Biochemist: The antibody Fv covers some strands and loops of a Pseudomonas DUF1652 domain-containing protein, along with its N-terminal end.
Target: MFLSALELRNIIESSFLPKRCQCTLTPELSMTVKVFGDHQTDQVDLLVSGIDASHLNGCREINDLIAGLRSDLAQQTSAHHYAPRSKAG
Starting Fv: VH: EVQLVESGGGLVQPGRSLKLSCLASGSTFSDYWMKWIRQAPGKGLEWVASINPDGSETYYADTVKGRFTISRDNARNTLYLQMTSLRSEDTALYYCAAVLLSESLKPREFWGPGTVVTVSS VL: EIVLTQSPTTMAASPGEKVTLNCLASSSISFITWYQQKSGASPKLWIYGTSNLASGVPNRFSGSGSGTSYSLAISSMEAEDVATYYCLHPGEEYPFTFGAGTKLELK

Computed backbone of the complex, before any changes:
Amino acid sequence: MFLSALELRNIIESSFLPKRCQCTLTPELSMTVKVFGDHQTDQVDLLVSGIDASHLNGCREINDLIAGLRSDLAQQTSAHHYAPRSKAG
Amino acid sequence: EVQLVESGGGLVQPGRSLKLSCLASGSTFSDYWMKWIRQAPGKGLEWVASINPDGSETYYADTVKGRFTISRDNARNTLYLQMTSLRSEDTALYYCAAVLLSESLKPREFWGPGTVVTVSS
Amino acid sequence: EIVLTQSPTTMAASPGEKVTLNCLASSSISFITWYQQKSGASPKLWIYGTSNLASGVPNRFSGSGSGTSYSLAISSMEAEDVATYYCLHPGEEYPFTFGAGTKLELK
Repeated sequence: MFLSALELRNIIESSFLPKRCQCTLTPELSMTVKVFGDHQTDQVDLLVSGIDASHLNGCREINDLIAGLRSDLAQQTSAHHYAPRSKAG
Repeated sequence: EVQLVESGGGLVQPGRSLKLSCLASGSTFSDYWMKWIRQAPGKGLEWVASINPDGSETYYADTVKGRFTISRDNARNTLYLQMTSLRSEDTALYYCAAVLLSESLKPREFWGPGTVVTVSS
Repeated sequence: EIVLTQSPTTMAASPGEKVTLNCLASSSISFITWYQQKSGASPKLWIYGTSNLASGVPNRFSGSGSGTSYSLAISSMEAEDVATYYCLHPGEEYPFTFGAGTKLELK
């Protein structure tokens, strides 16, 4: 599977719709994911940085990352544990 | 396969300004992330600033934030570093580097030979 | 901010010898990048994502590590491997921290 940096960012950002999400990827393959709150454009509900993007080269690896980020988001918003979900393909 | 040449370095007094340029050739400049990295005499490498391919996102080291501005002119294949309020600690060889993130996220990185900036009274 | 401590500062190796260069982070990090810089030349990306060899890097090079402890290894030293090697942590948000370098010399 071949993914560009832009395609990877788009997949991750779209995984959190309708919430706004910014995914940045440095040329060193360090990834940061910010998920914003629904009512305040500057409120950050989740920030995860320092993600090693060098091994995100398949659907399984990307889905595992997204599931982990969704679990982290649920914990930060004080939601009770819900099962992490892979984004349906 | 991209070739990079820096220019604009020189000897300046503290508090003054310099603008560095980096001219790219041999490949499509607008496909590349661009970076400035500096190396003080006898010291290691220090990242200074980065800019994404279309210039919409810029990033700075804390040591230069507020004083340095990275920019690019994709029509002229040129990267810039505007440096203001220069300090003796800014004395270094300044490298321009280009990074292509190709398919499968396998980076290719190219460096120029650098341009020397000396800040002293 | 993450401080990277490279050891040894200088190392000499004979041709064919196994070489290991170390990079210690002041706190746990997810991955490391390595650069090679030959005397009088610009640095080259050498290893990214801890263990991935950059384009053109010989297979005798390898990278490994996790947490705070990372290394670059050469299975069999060659004369062209004489250089200074820098480790780099890309930072949590954008600060990029280089180690001070390890100078590798031919014995």

Structural biologist: All structures and binding effects here come from prediction, not experiment. H: and L: mark the heavy and light chains, each numbered sequentially; unprefixed residues are the target's. Initially, heavy-chain residues cover Pro27 and Leu29, H:Lys35 forms a salt bridge with Glu28, and the light chain reaches Ser30, Gly50 and Ser54.

Biochemist: What's the verdict on H:E103G: tighter, looser or the same?

Structural biologist: The same, by prediction. This CDR-H3 glutamate only grazes Phe2 and Leu3. Glycine makes a backbone hydrogen bond with Ser4, but that earns nothing overall, so the starting design remains the parent.

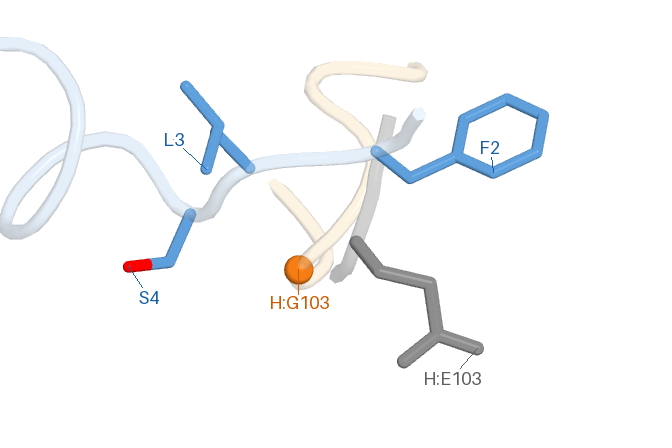
H:E103G near Phe2, Leu3 and Ser4, with the old side chain gray, the new one orange and target residues blue. Each close-up shows one of several predicted models, with close polar atoms joined by dashes; a bond that most other predictions lack is treated as absent in the text.

Biochemist: How is binding affected by L:E93F?

Structural biologist: It isn't, really, in the model. The CDR-L3 glutamate brushes Thr32, while phenylalanine rests against Thr26. The added hydrophobic contact seems worth little, and the parent stays.

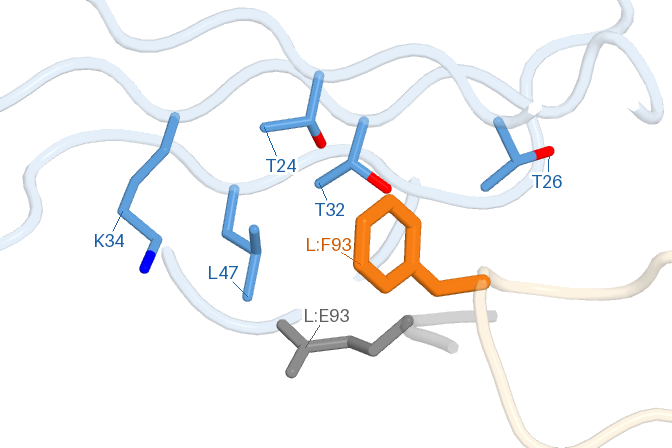
L:E93F with Thr26 and Thr32.

Biochemist: Is the L:G49F mutant a worse binder than the parent?

Structural biologist: Yes, it's predicted to be far worse. L:Gly49, in CDR-L2, lies just against Asp52 and Ser54. With phenylalanine there is no reliable pose to inspect, though I suspect the ring has no room. We keep glycine.

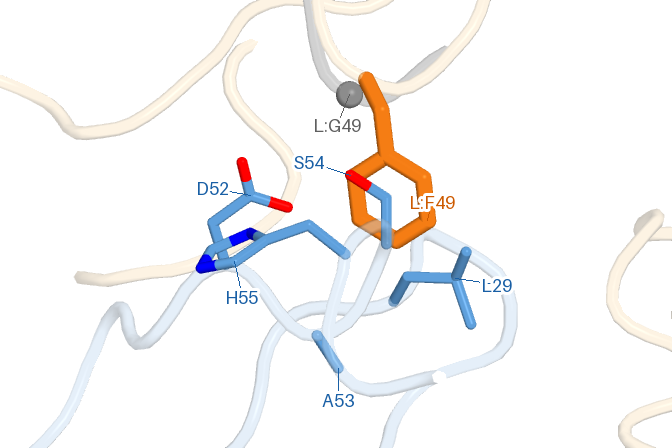
L:G49F laid onto the parent's pose, near Asp52 and Ser54.

Biochemist: Would you rate L:G91S positive, negative or null for affinity?

Structural biologist: Null, most likely. The CDR-L3 glycine's backbone hydrogen-bonds to Ser30, whereas serine only skims that area. L:Pro90 picks up a backbone bond to Ser30, perhaps compensating. The parent is unchanged.

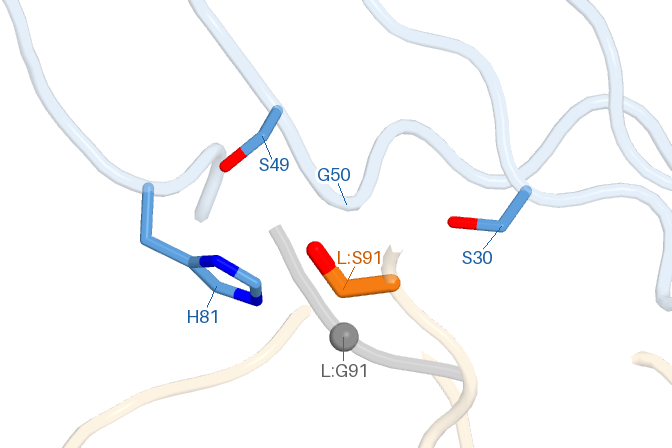
L:G91S with Ser30, Ser49 and Gly50, the old binder laid onto the new pose.

Biochemist: Is L:E93M likely to strengthen binding?

Structural biologist: No, it's predicted to be neutral. Glutamate's faint contact with Thr32 goes, and methionine finds no lasting partner. The charge looks dispensable, but we leave it.

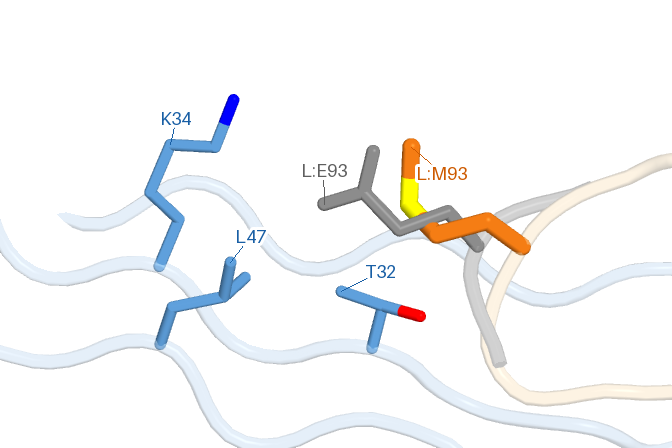
L:E93M with Thr32, Lys34 and Leu47.

Biochemist: Up, down or flat after L:E92S?

Structural biologist: Computed binding is flat. This CDR-L3 glutamate leans on Ser49 and bonds to Thr32 through its backbone. Serine also hydrogen-bonds to Thr32, while L:Gly91 loses its bond to Ser30. The long side chain seems unnecessary, but the mutation isn't kept.

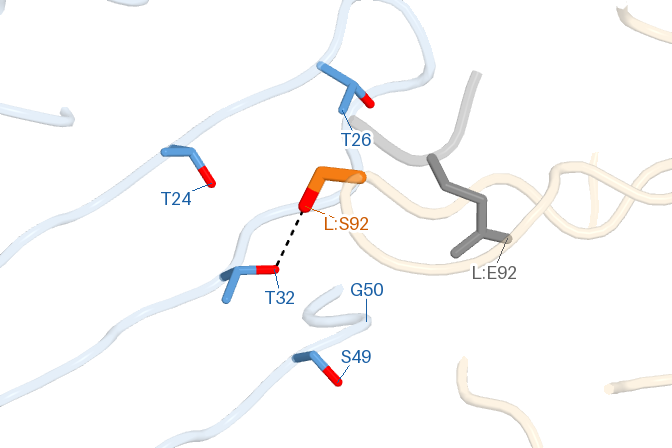
L:E92S with Thr32 and Ser49.

Biochemist: Does L:F96L come out tighter, looser or the same?

Structural biologist: Tighter, the model says, so this becomes the parent. Both side chains sit against Glu28 from CDR-L3. The gains appear in CDR-H3, where H:Leu101 and H:Leu105 form backbone-to-backbone hydrogen bonds with Ala5 and Leu3, respectively. Perhaps the smaller leucine lets the target settle closer to the heavy chain.

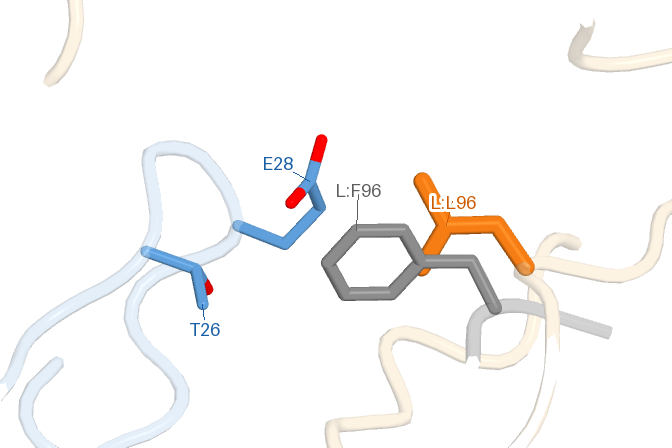
L:F96L with Thr26 and Glu28.

Biochemist: What does L:E92G do to binding?

Structural biologist: It helps, by prediction, and we carry it forward. In this parent the glutamate lies against Thr26; glycine just skirts Ser30, Ser49 and Gly50. The contacts don't explain the gain. Serine was neutral in the earlier parent, so glycine's flexibility may matter more than losing the charge.

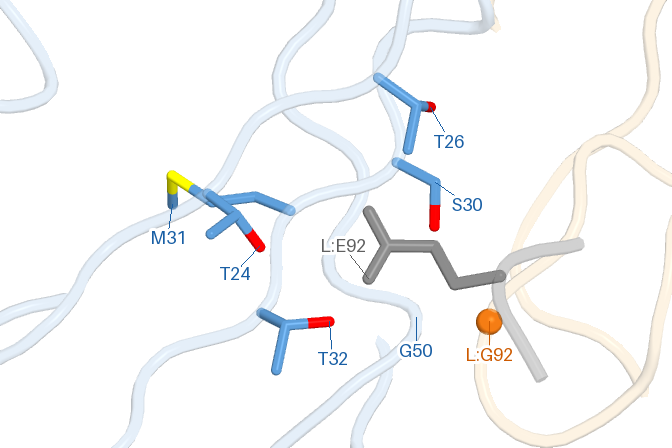
L:E92G with Thr26, Ser30 and Gly50.

Biochemist: Does the L:S30I mutant bind less well than that parent?

Structural biologist: Yes, it's expected to, so serine stays. In CDR-L1, L:Ser30 hydrogen-bonds to the Gly50 backbone. Isoleucine has no hydroxyl and contacts Arg85 and Ser86 instead. L:Gly92 gains a backbone bond to Thr32, apparently too little to replace that polar anchor.

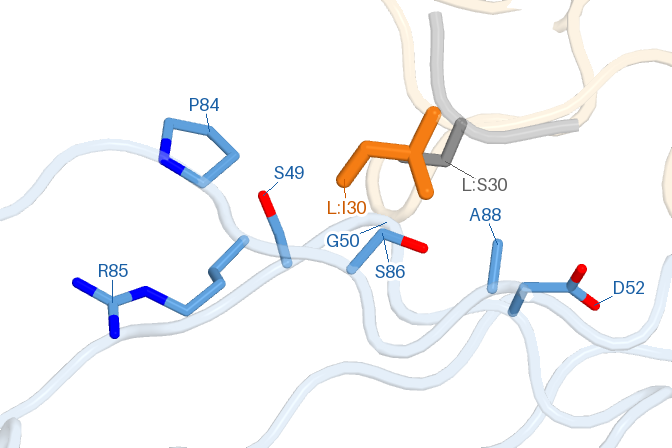
L:S30I with Gly50, Arg85 and Ser86.

Biochemist: Positive, negative or null for H:W33I?

Structural biologist: Strongly negative in the prediction, and we drop it. The CDR-H1 tryptophan covers Thr26 and Pro27, while the isoleucine mutant gives no trustworthy pose. Aromatic faces stack well on proline, and a smaller, branched side chain probably can't supply that surface.

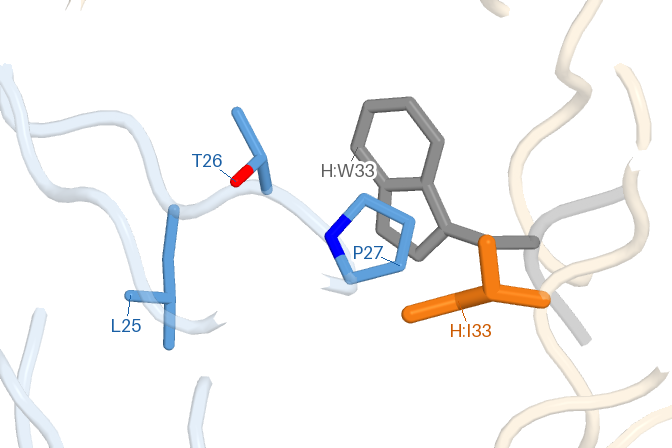
H:W33I with Thr26 and Pro27.

Biochemist: Should we expect L:G49N to strengthen binding?

Structural biologist: No, it probably weakens it greatly. Glycine lightly touches Asp52, Ser54 and His55. Asparagine presses against Leu29, Asp52 and Ser54 and hydrogen-bonds to Asp52, and L:Glu93 gains contact with Ser49. But H:Pro107 and L:Phe31 lose Leu29, and L:Tyr48 loses Ser54. As suspected for phenylalanine, added bulk seems to wedge the surfaces apart. Glycine stays.

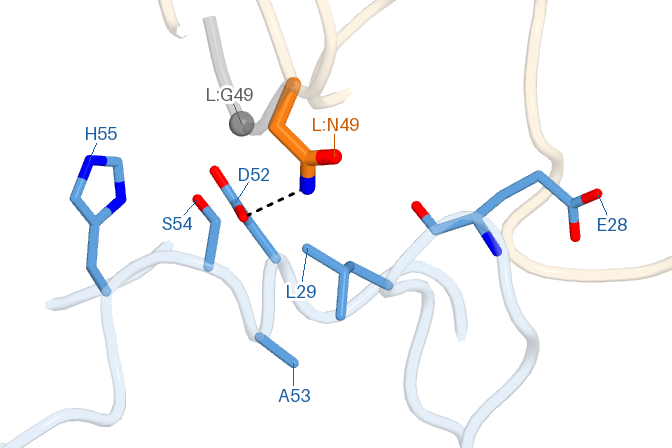
L:G49N with Leu29, Asp52 and Ser54.

Biochemist: Which way does binding go after L:P90H?

Structural biologist: Down, as modelled, so we keep proline, which rests on Glu28 from CDR-L3. Histidine reaches Thr26 and Ser30 too. Its backbone and that of L:Gly92 bond to Ser30, while L:Gly91 switches from Ser30 to Gly50. Yet L:Phe31 comes off Leu29, and that hydrophobic contact may outweigh the new bonds.

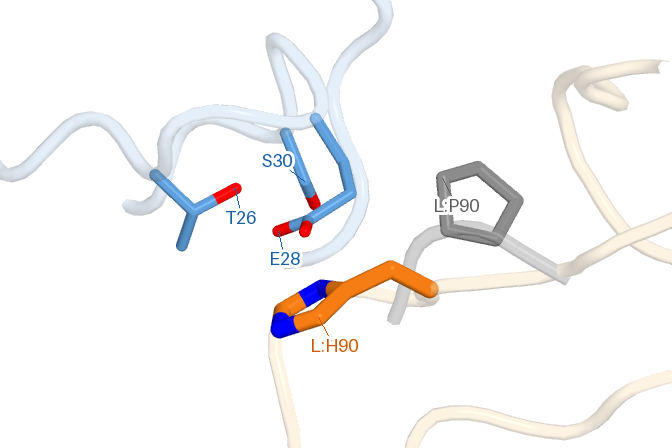
L:P90H with Thr26, Glu28 and Ser30.

Biochemist: Your verdict on H:E103S?

Structural biologist: Predicted binding is about the same, and the parent stands. Glutamate hardly reaches Ser4; serine makes main-chain hydrogen bonds with Leu3 and Ser4. As with glycine, extra bonds to this possibly mobile terminus bring no clear benefit.

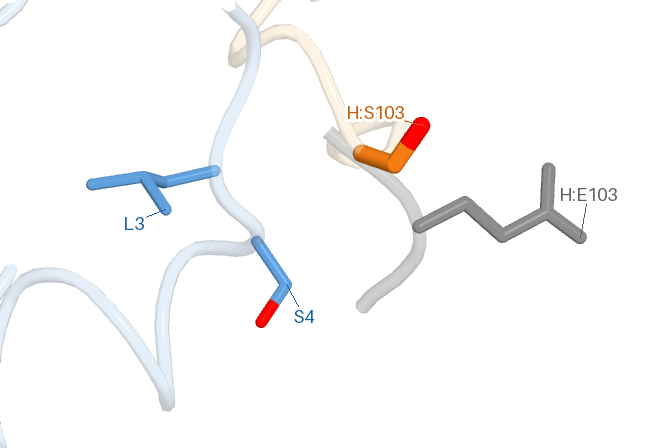
H:E103S with Leu3 and Ser4.

Biochemist: How does binding respond to L:S51D?

Structural biologist: Positively, in the model, making this the new parent. Serine and aspartate both hydrogen-bond to His55 from CDR-L2. A carboxylate may be the stronger partner, especially if the histidine is protonated.

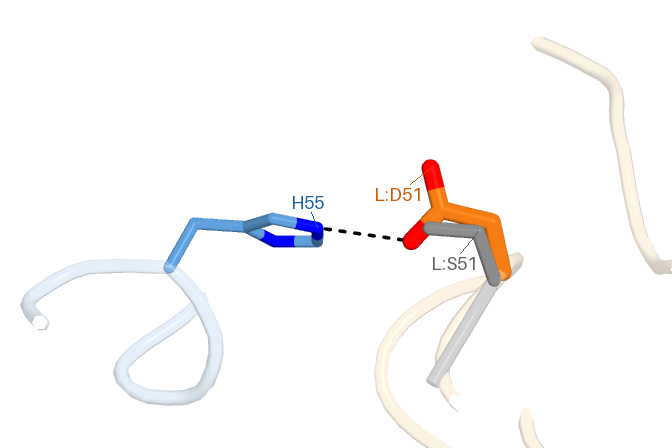
L:S51D with His55.

Biochemist: Is the L:E93D mutant worse than the parent?

Structural biologist: No, it's predicted to be equivalent, and isn't kept. Here the glutamate's backbone bonds to Ser49. Aspartate holds no stable contact, and H:Leu105 loses its backbone bond to Leu3, yet neither loss seems to matter much.

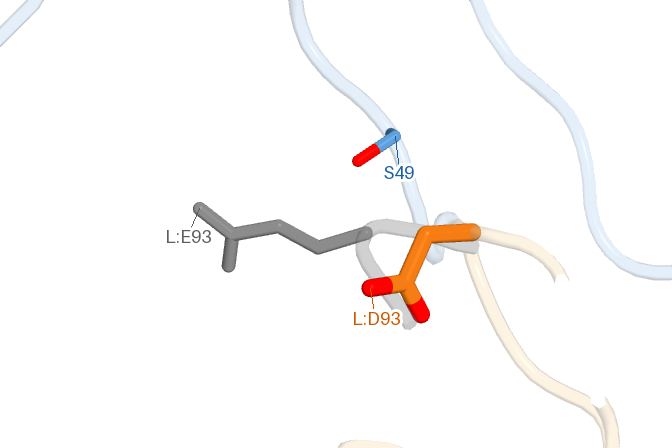
L:E93D with Ser49.

Biochemist: Which design comes out best overall?

Structural biologist: The one carrying L:F96L+L:E92G+L:S51D. It is predicted to bind far better than the start, with moderate confidence in the modelled interface.
Final Fv: VH: EVQLVESGGGLVQPGRSLKLSCLASGSTFSDYWMKWIRQAPGKGLEWVASINPDGSETYYADTVKGRFTISRDNARNTLYLQMTSLRSEDTALYYCAAVLLSESLKPREFWGPGTVVTVSS VL: EIVLTQSPTTMAASPGEKVTLNCLASSSISFITWYQQKSGASPKLWIYGTDNLASGVPNRFSGSGSGTSYSLAISSMEAEDVATYYCLHPGGEYPLTFGAGTKLELK

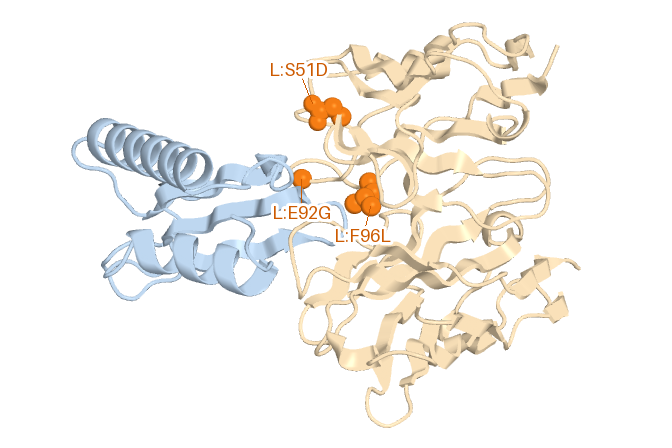
The final complex, with the target pale blue, the binder pale orange and the changed side chains as orange spheres.

Biochemist: So what does this target want from a binder?

Structural biologist: The predictions favor a close fit around Pro27, Glu28 and Leu29. Keep the broad aromatic H:Trp33 over Pro27, with compact L:Pro90 and L:Leu96 beside Glu28. The H:Lys35 salt bridge and the hydrophobic cover on Leu29 from H:Leu101, H:Pro107, L:Phe31 and L:Tyr48 also appear to carry the interface, though those residues were never mutated.

Around that core, they favor a hydroxyl at L:30 for the Gly50 backbone, aspartate at L:51 for His55, and glycine at L:49 and L:92. H:103 and L:93 tolerate the substitutions tried without benefiting. Avoid bulk at L:49 or L:90, and be wary of new hydrogen bonds that come at the cost of covering Leu29.